The starting design was an 84-residue helical minibinder directed at the DNA-binding transcriptional regulator BolA from Acidithiobacillaceae. Nothing was measured experimentally; all structures and outcomes were computed predictions.

Target sequence: MNQQVLEQLIEDALHPEFLEIKDRSKAHSSHEQSDGGGHYELRIVCHQFEGMAPLARHRLVNAATESVREKIHALAVKAYTPDEFAALNKPRTQRPTISLNTQ

Starting binder sequence: SRALVKKFAKKAEKIAKKYAKKFKGDPESLAFLKILAELVAMQMEGLEDEEDPKELEKYLKAQLKWMEKVLRKQLKKMRKRRAQ

Structure prediction before any mutation:
């Protein structure tokens, strides 16, 4: 299965603010992986996950990709709201340079 | 629930150990298994905070069934390759 197909299905169903897919199969694949299936790692950020429990988010992703389920050996999903994703990257100490301190 | 996820992570580990024995001597299948097990573990970690234990258990059971279905296909592929 082409990773672009998986990406398009998720984009069409969920309209994420951010989507990153890693095809873990290509790191170790041989042509003997010929069923076209793959191992995928997914990071997705959606406003619509607001107020949703983790399982509900995973179910939305699984529903979006149902048409290609037989081509997904594993799909590890990390699903965030924008606020949750921003909190992961927030520095512990702010330290703005004050260089833009103009009055 | 952390406890439910831990229970199913142990079940996934038992499945992985079972197939590691079946894949002994086949580096391609062992590499396949390693990646699959890592992704299954990552998926389960993302669900530790789920508060609906009945739906979580149903989902985790389905994931283990899918994991073993995928591993049975890989085993059949390995055996076919070695028979040729």
């Amino acid at each position: 299965m082409n990773q672009q197909v998986l990406e398009q299905l998720i984009e069409d169903a969920l309209h994420p603010e951010f989507l990153e897919i890693k095809d873990r199969s290509k790191a170790h694949s041989s042509h003997e992986q010929s069923d076209g299936g793959g191992h995928y790692e997914l990071r997705i950020v959606c406003h619509q996950f607001e107020g949703m429990a983790p399982l509900a988010r995973h179910r939305l992703v699984n529903a979006a990709t149902e048409s290609v389920r037989e081509k997904i050996h594993a799909l590890a999903v990390k699903a965030y709201t924008p606020d949750e994703f921003a909190a992961l990257n927030k520095p512990r100490t702010q330290r703005p340079t004050i260089s833009l301190n103009t009055q | 629930s952390r406890a439910l996820v831990k229970k199913f992570a142990k079940k996934a580990e038992k499945i992985a150990k079972k197939y590691a024995k079946k894949f002994k001597g086949d580096p391609e299948s062992l590499a396949f298994l390693k990646i699959l097990a890592e992704l299954v573990a990552m998926q389960m970690e993302g669900l530790e905070d789920e508060e609906d234990p009945k739906e979580l258990e149903k989902y985790l059971k389905a994931q283990l069934k899918w994991m073993e279905k995928v591993l049975r296909k890989q085993l059949k592929k390995m055996r076919k390759r070695r028979a040729q």

The binder sat with its second and third helices against the target. On helix 2, Phe32, Ile35, Leu36 and Leu39 gathered around target His39, a strand residue, while Glu38 formed a salt bridge with target Arg24. Binder Leu47, Glu50 and Tyr59 met the target helix bearing Leu55. Along helix 3, Trp66 and Val70 lay against the target loop containing His73, and Lys69 and Lys73 paired with target Glu70. Each mutation was made in the binder and compared with the baseline, the best design up to that point.

## Design 1: Val70 to His

For Val70 to His, predicted binding to the target was much lower. The valine on helix 3 had rested against target His73, and with histidine in its place the binder could not be docked reliably. The larger, more polar ring may have fitted poorly in a space suited to a small hydrophobic group. The starting design remained the baseline.

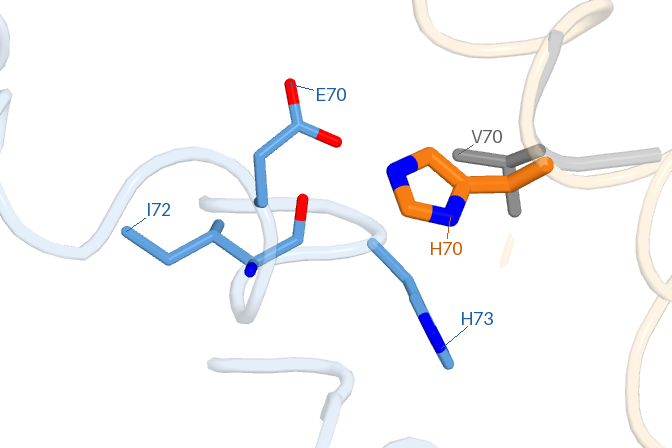
Val70 to His, overlaid on the earlier pose near target Glu70, Ile72 and His73, with the old side chain in gray, the new one in orange and target residues in blue. Each close-up shows one of several predicted models, with close polar atoms joined by dashes; only those that persist from model to model count as bonds in the text.

## Design 2: Gly46 to Asp

Introducing Gly46 to Asp increased the binder's predicted affinity. The glycine on helix 2 had only grazed target Pro54 and His58, whereas the aspartate hydrogen-bonded to His58 and lay against both it and target Lys78. The new side chain probably filled unused space, with a carboxylate well suited to a hydrogen-bond donor and a nearby positive charge. This design became the baseline.

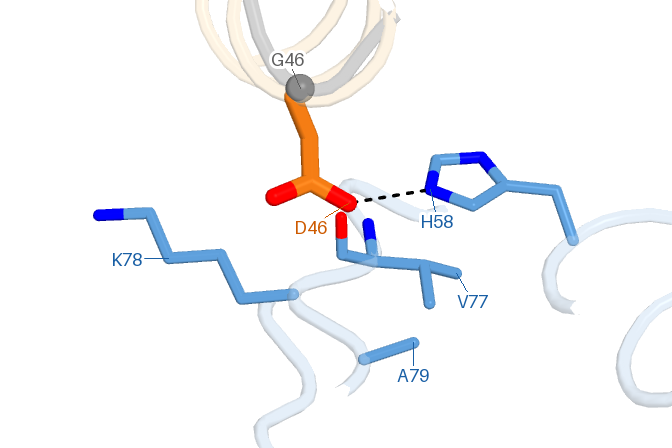
Gly46 to Asp, with target His58, Val77, Lys78 and Ala79.

## Design 3: Val70 to His with Asp46

Val70 to His, applied to the binder now carrying Asp46, yielded a looser binder in the prediction. The histidine touched target His73 as valine had, but binder Trp66 lost its packing against target Glu70, suggesting that the bulkier residue disturbed its neighbour. Histidine was thus disfavored in both backgrounds and was not retained.

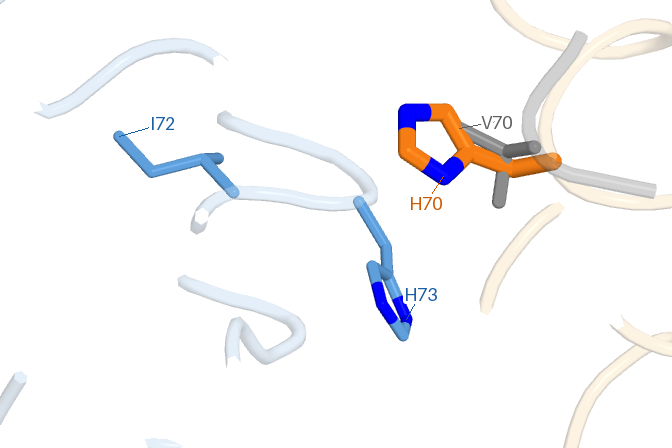
Val70 to His, with target Ile72 and His73.

## Design 4: Gln74 to Lys

Once Gln74 was changed to Lys, the modelled interaction was preserved at about the baseline level. Neither residue at this helix 3 position made a persistent contact with the target, so the added charge apparently had no partner. The mutation was not carried forward.

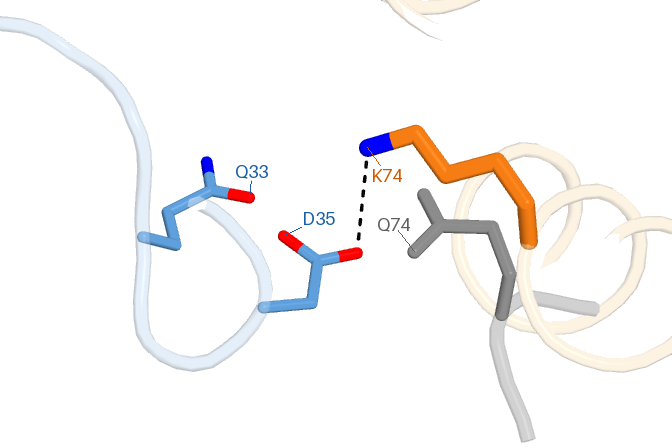
Gln74 to Lys, with target Gln33 and Asp35.

## Design 5: Lys77 to His

Lys77 to His was predicted to be nearly indistinguishable from the baseline. Both side chains, late in helix 3, merely brushed target Gln33 and Ser34. Such a peripheral contact probably contributed little, and the baseline kept its lysine.

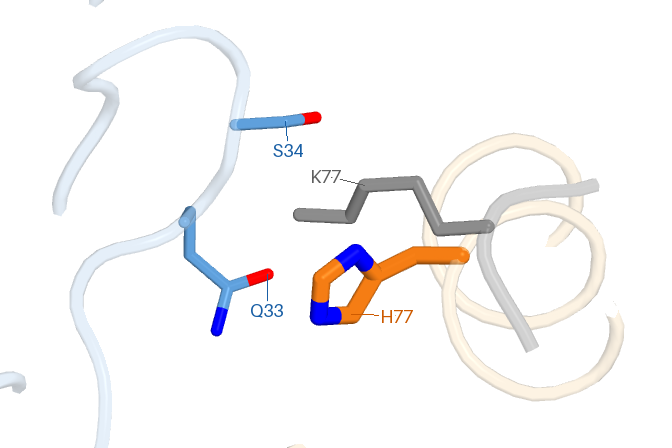
Lys77 to His, with target Gln33 and Ser34.

## Design 6: Glu50 to Tyr

With Glu50 to Tyr, predicted binding suffered badly. From the loop between helices 2 and 3, the glutamate had leaned on target Leu55 and hydrogen-bonded to its backbone. The variant had no dependable placement on the target. A carboxylate readily accepts a hydrogen bond from a backbone amide, and the bulky aromatic ring probably could not reproduce that geometry. Glu50 stayed.

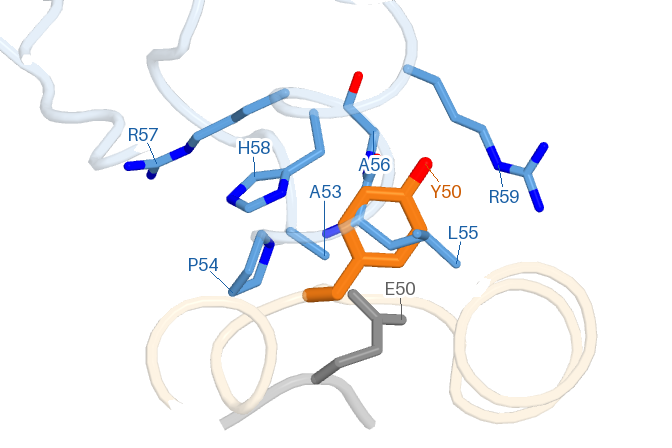
Glu50 to Tyr, overlaid on the earlier pose beside target Ala53 through Arg59.

## Design 7: Tyr59 to Thr

For Tyr59 to Thr, computed binding was far lower. The helix 3 tyrosine had packed against target Leu55 and hydrogen-bonded to target Asn62, and the complex was poorly defined without it. Threonine also has a hydroxyl but was probably too short to span those partners. The mutation was dropped.

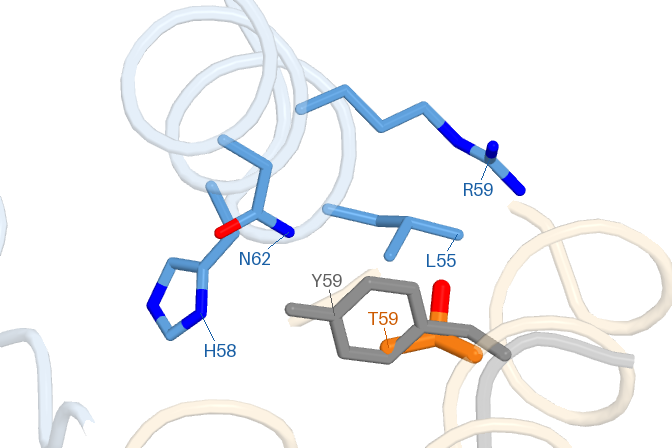
Tyr59 to Thr, overlaid on the earlier pose with target Leu55, His58, Arg59 and Asn62.

## Design 8: Trp66 to Tyr

Introducing Trp66 to Tyr left the predicted affinity essentially unchanged. On helix 3, tryptophan had packed against target Arg69 and Glu70 and hydrogen-bonded to the target backbone at Ile72 and His73. Tyrosine instead bonded to the backbone at Arg69 and Ile72 and rested on His73. One aromatic hydrogen-bond donor apparently substituted for another, and the baseline kept Trp66.

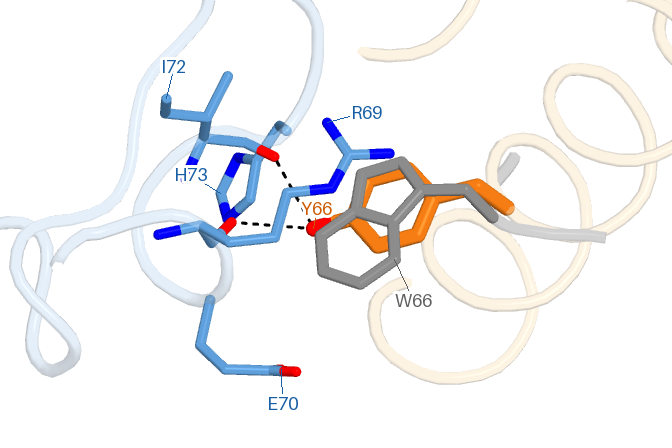
Trp66 to Tyr, with target Arg69, Glu70, Ile72 and His73.

## Design 9: Ala31 to Asp

Ala31 to Asp yielded a binder predicted to be about equivalent to the baseline. The alanine on helix 2 had made only glancing contact with target His28, and the aspartate found no lasting partner. A backbone hydrogen bond appeared between binder Phe32 and target His39 but brought no evident net benefit. Ala31 was retained.

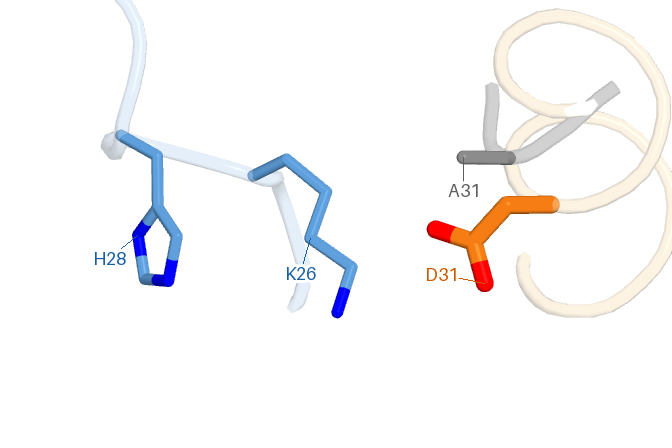
Ala31 to Asp, with target Lys26 and His28.

## Design 10: Glu55 to Gln

Once Glu55 was changed to Gln, the modelled interaction was severely undermined. The helix 3 glutamate had formed a salt bridge with target Arg59, and the variant could not be positioned with confidence. Because glutamine is similar in size but neutral, the result pointed to the negative charge as the important feature. The baseline was unchanged.

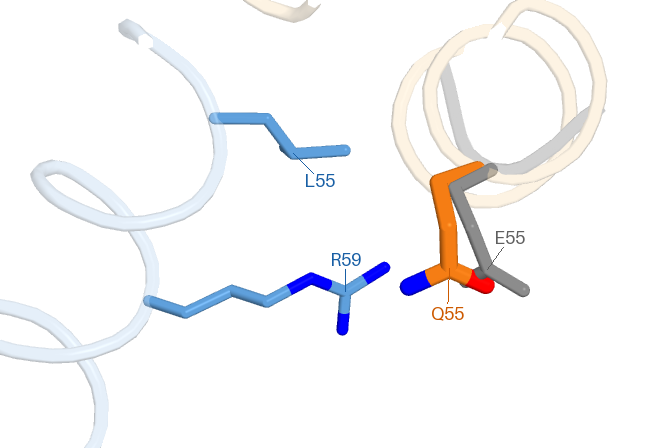
Glu55 to Gln, overlaid on the earlier pose with target Leu55 and Arg59.

## Design 11: Met42 to Glu

Met42 to Glu was predicted to bind much more loosely than the baseline. The methionine on helix 2 had lain against Glu41 on a target strand. Glutamate gained a salt bridge with target Arg24 but brought its negative charge close to Glu41. Repulsion and lost packing probably outweighed the new pairing, and Met42 was kept.

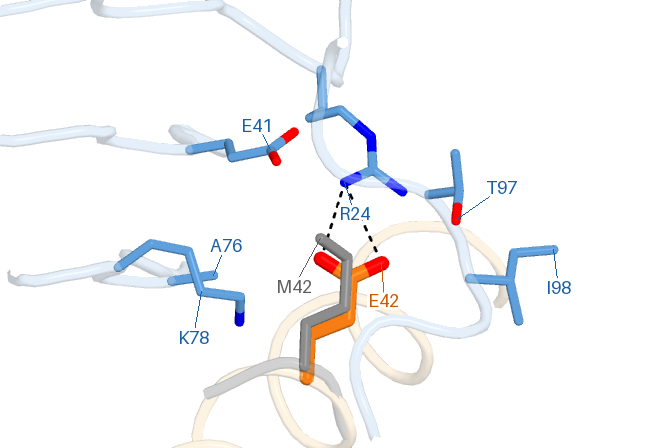
Met42 to Glu, with target residues including Arg24, Glu41, Ala76 and Lys78.

## Design 12: Leu47 to Val

In the case of Leu47 to Val, predicted binding fell sharply. The helix 2 leucine had covered target Pro54, Leu55 and His58, and valine no longer reached Pro54. Binder Tyr59 also switched its hydrogen bond from target Asn62 to His58, and binder Leu36 lost contact with target Ala74. The shorter side chain seemed to alter how the whole binder was seated, and it was not adopted.

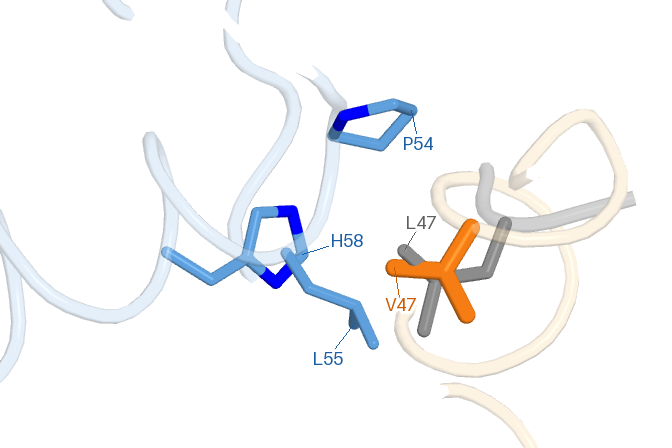
Leu47 to Val, with the old binder overlaid on the new pose beside target Pro54, Leu55 and His58.

## Design 13: Leu39 to Phe

For Leu39 to Phe, expected binding was much lower. This helix 2 leucine had nestled among target Arg24, His39, Ala74 and Ala76, and the variant gave no trustworthy binding orientation. Phenylalanine preserved the hydrophobic character, but its larger, rigid ring probably crowded the target's strands. Leu39 remained.

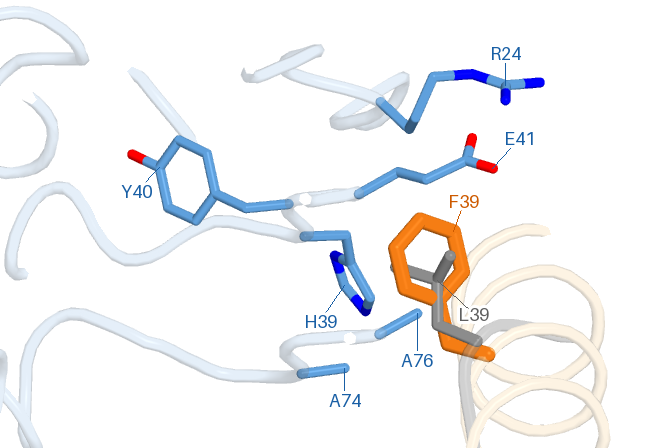
Leu39 to Phe, with target Arg24, His39, Tyr40, Glu41, Ala74 and Ala76.

## Design 14: Glu50 to Ile

Introducing Glu50 to Ile greatly decreased the predicted affinity. The binder's placement was again uncertain. An isoleucine side chain could offer target Leu55 a hydrophobic surface but could not hydrogen-bond to its backbone. Together with the tyrosine result, this suggested that packing alone was insufficient at this loop position, and the glutamate was kept.

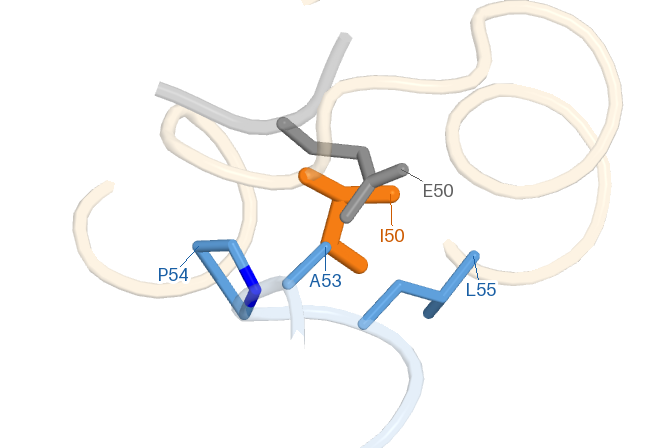
Glu50 to Ile, overlaid on the earlier pose with target Ala53, Pro54 and Leu55.

## Design 15: Tyr59 to Asn

Tyr59 to Asn, applied to the baseline, yielded a binder predicted to be far looser. No well-defined complex emerged. Like threonine, asparagine can form hydrogen bonds, but it probably lacked both the reach to target Asn62 and the surface to cover target Leu55. The mutation was discarded.

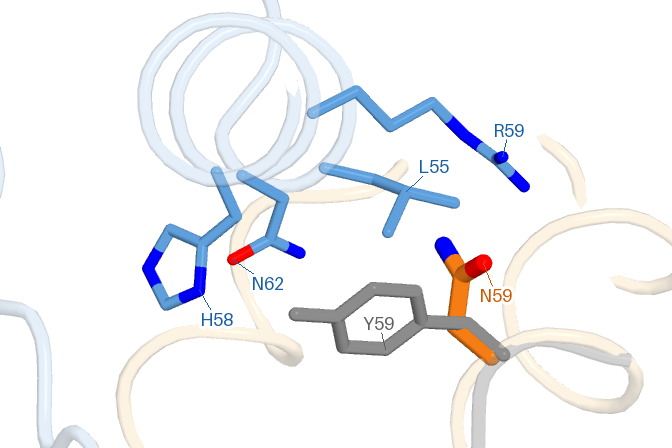
Tyr59 to Asn, overlaid on the earlier pose with target Leu55, His58, Arg59 and Asn62.

## Design 16: Leu36 to Asp

Once Leu36 was changed to Asp, the modelled interaction was strengthened. The leucine on helix 2 had packed against target His39 and Ala74. Aspartate gave up Ala74 but stayed against His39 and hydrogen-bonded to it, while binder Leu39 gained contact with target Tyr40. A carboxylate plausibly complemented the polar histidine ring better than a hydrocarbon did. This design, carrying Asp36 and Asp46, became the baseline.

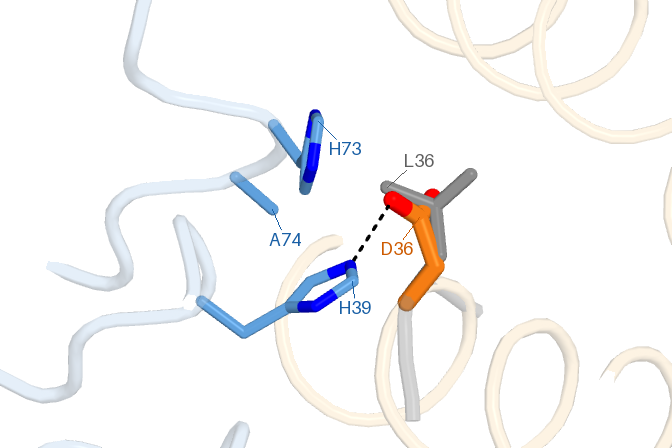
Leu36 to Asp, with target His39, His73 and Ala74.

## Design 17: Phe32 to Ile

Phe32 to Ile was predicted to bind more loosely than the baseline. The phenylalanine on helix 2 had contacted target His28, His39 and His73, whereas isoleucine only skimmed His39. The broad aromatic ring probably bridged these histidines in a way the smaller branched chain could not. Phe32 was retained.

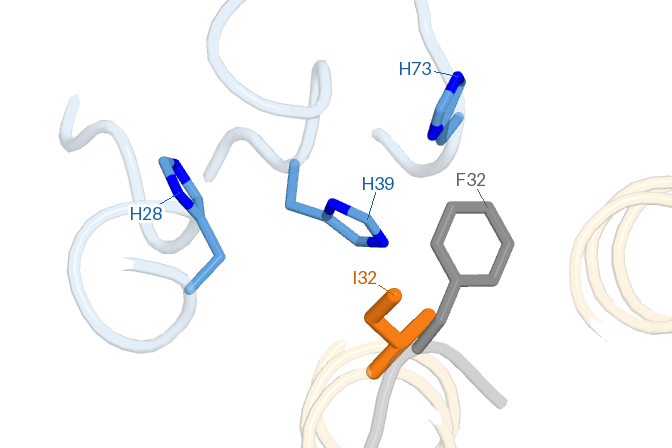
Phe32 to Ile, with target His28, His39 and His73.

## The best design and the target's preferences

Design 16 was the best overall. It combined Gly46 to Asp with Leu36 to Asp, had a confidently modelled interface and was predicted to bind far better than the starting design.

Final binder sequence: SRALVKKFAKKAEKIAKKYAKKFKGDPESLAFLKIDAELVAMQMEDLEDEEDPKELEKYLKAQLKWMEKVLRKQLKKMRKRRAQ

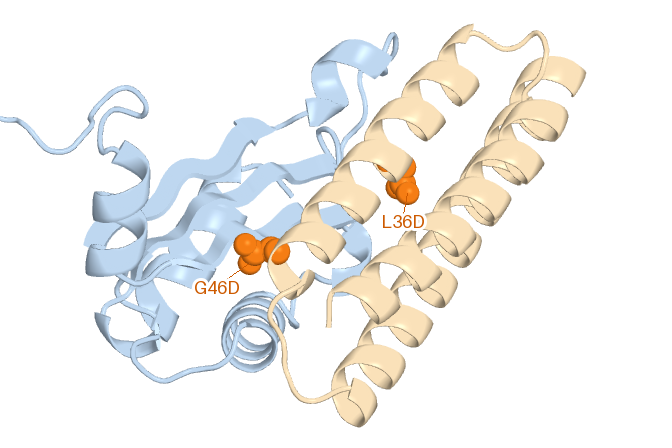
The final complex, with the target in pale blue, the binder in pale orange and the changed side chains, Asp36 and Asp46, as orange spheres.

The predictions favored acidic binder residues where each had a specific partner: Asp36 at target His39, Asp46 at target His58 and Lys78, Glu50 at the backbone of target Leu55, and Glu55 at target Arg59. Among them, they favored packing groups of matching size: aromatic Phe32 amid the target histidines, Leu39 on the strands, Met42 beside target Glu41, Leu47 reaching target Pro54, Tyr59 spanning target Leu55 and Asn62, and compact Val70 at target His73. Binder position 66 accepted either tryptophan or tyrosine, and the mutations tried at peripheral positions 31, 74 and 77 made little difference.

The predictions disfavored an acid at binder position 42, loss of the carboxylate at 50 or 55, bulkier rings at 39 or 70, and smaller or shorter side chains at 32, 47 or 59.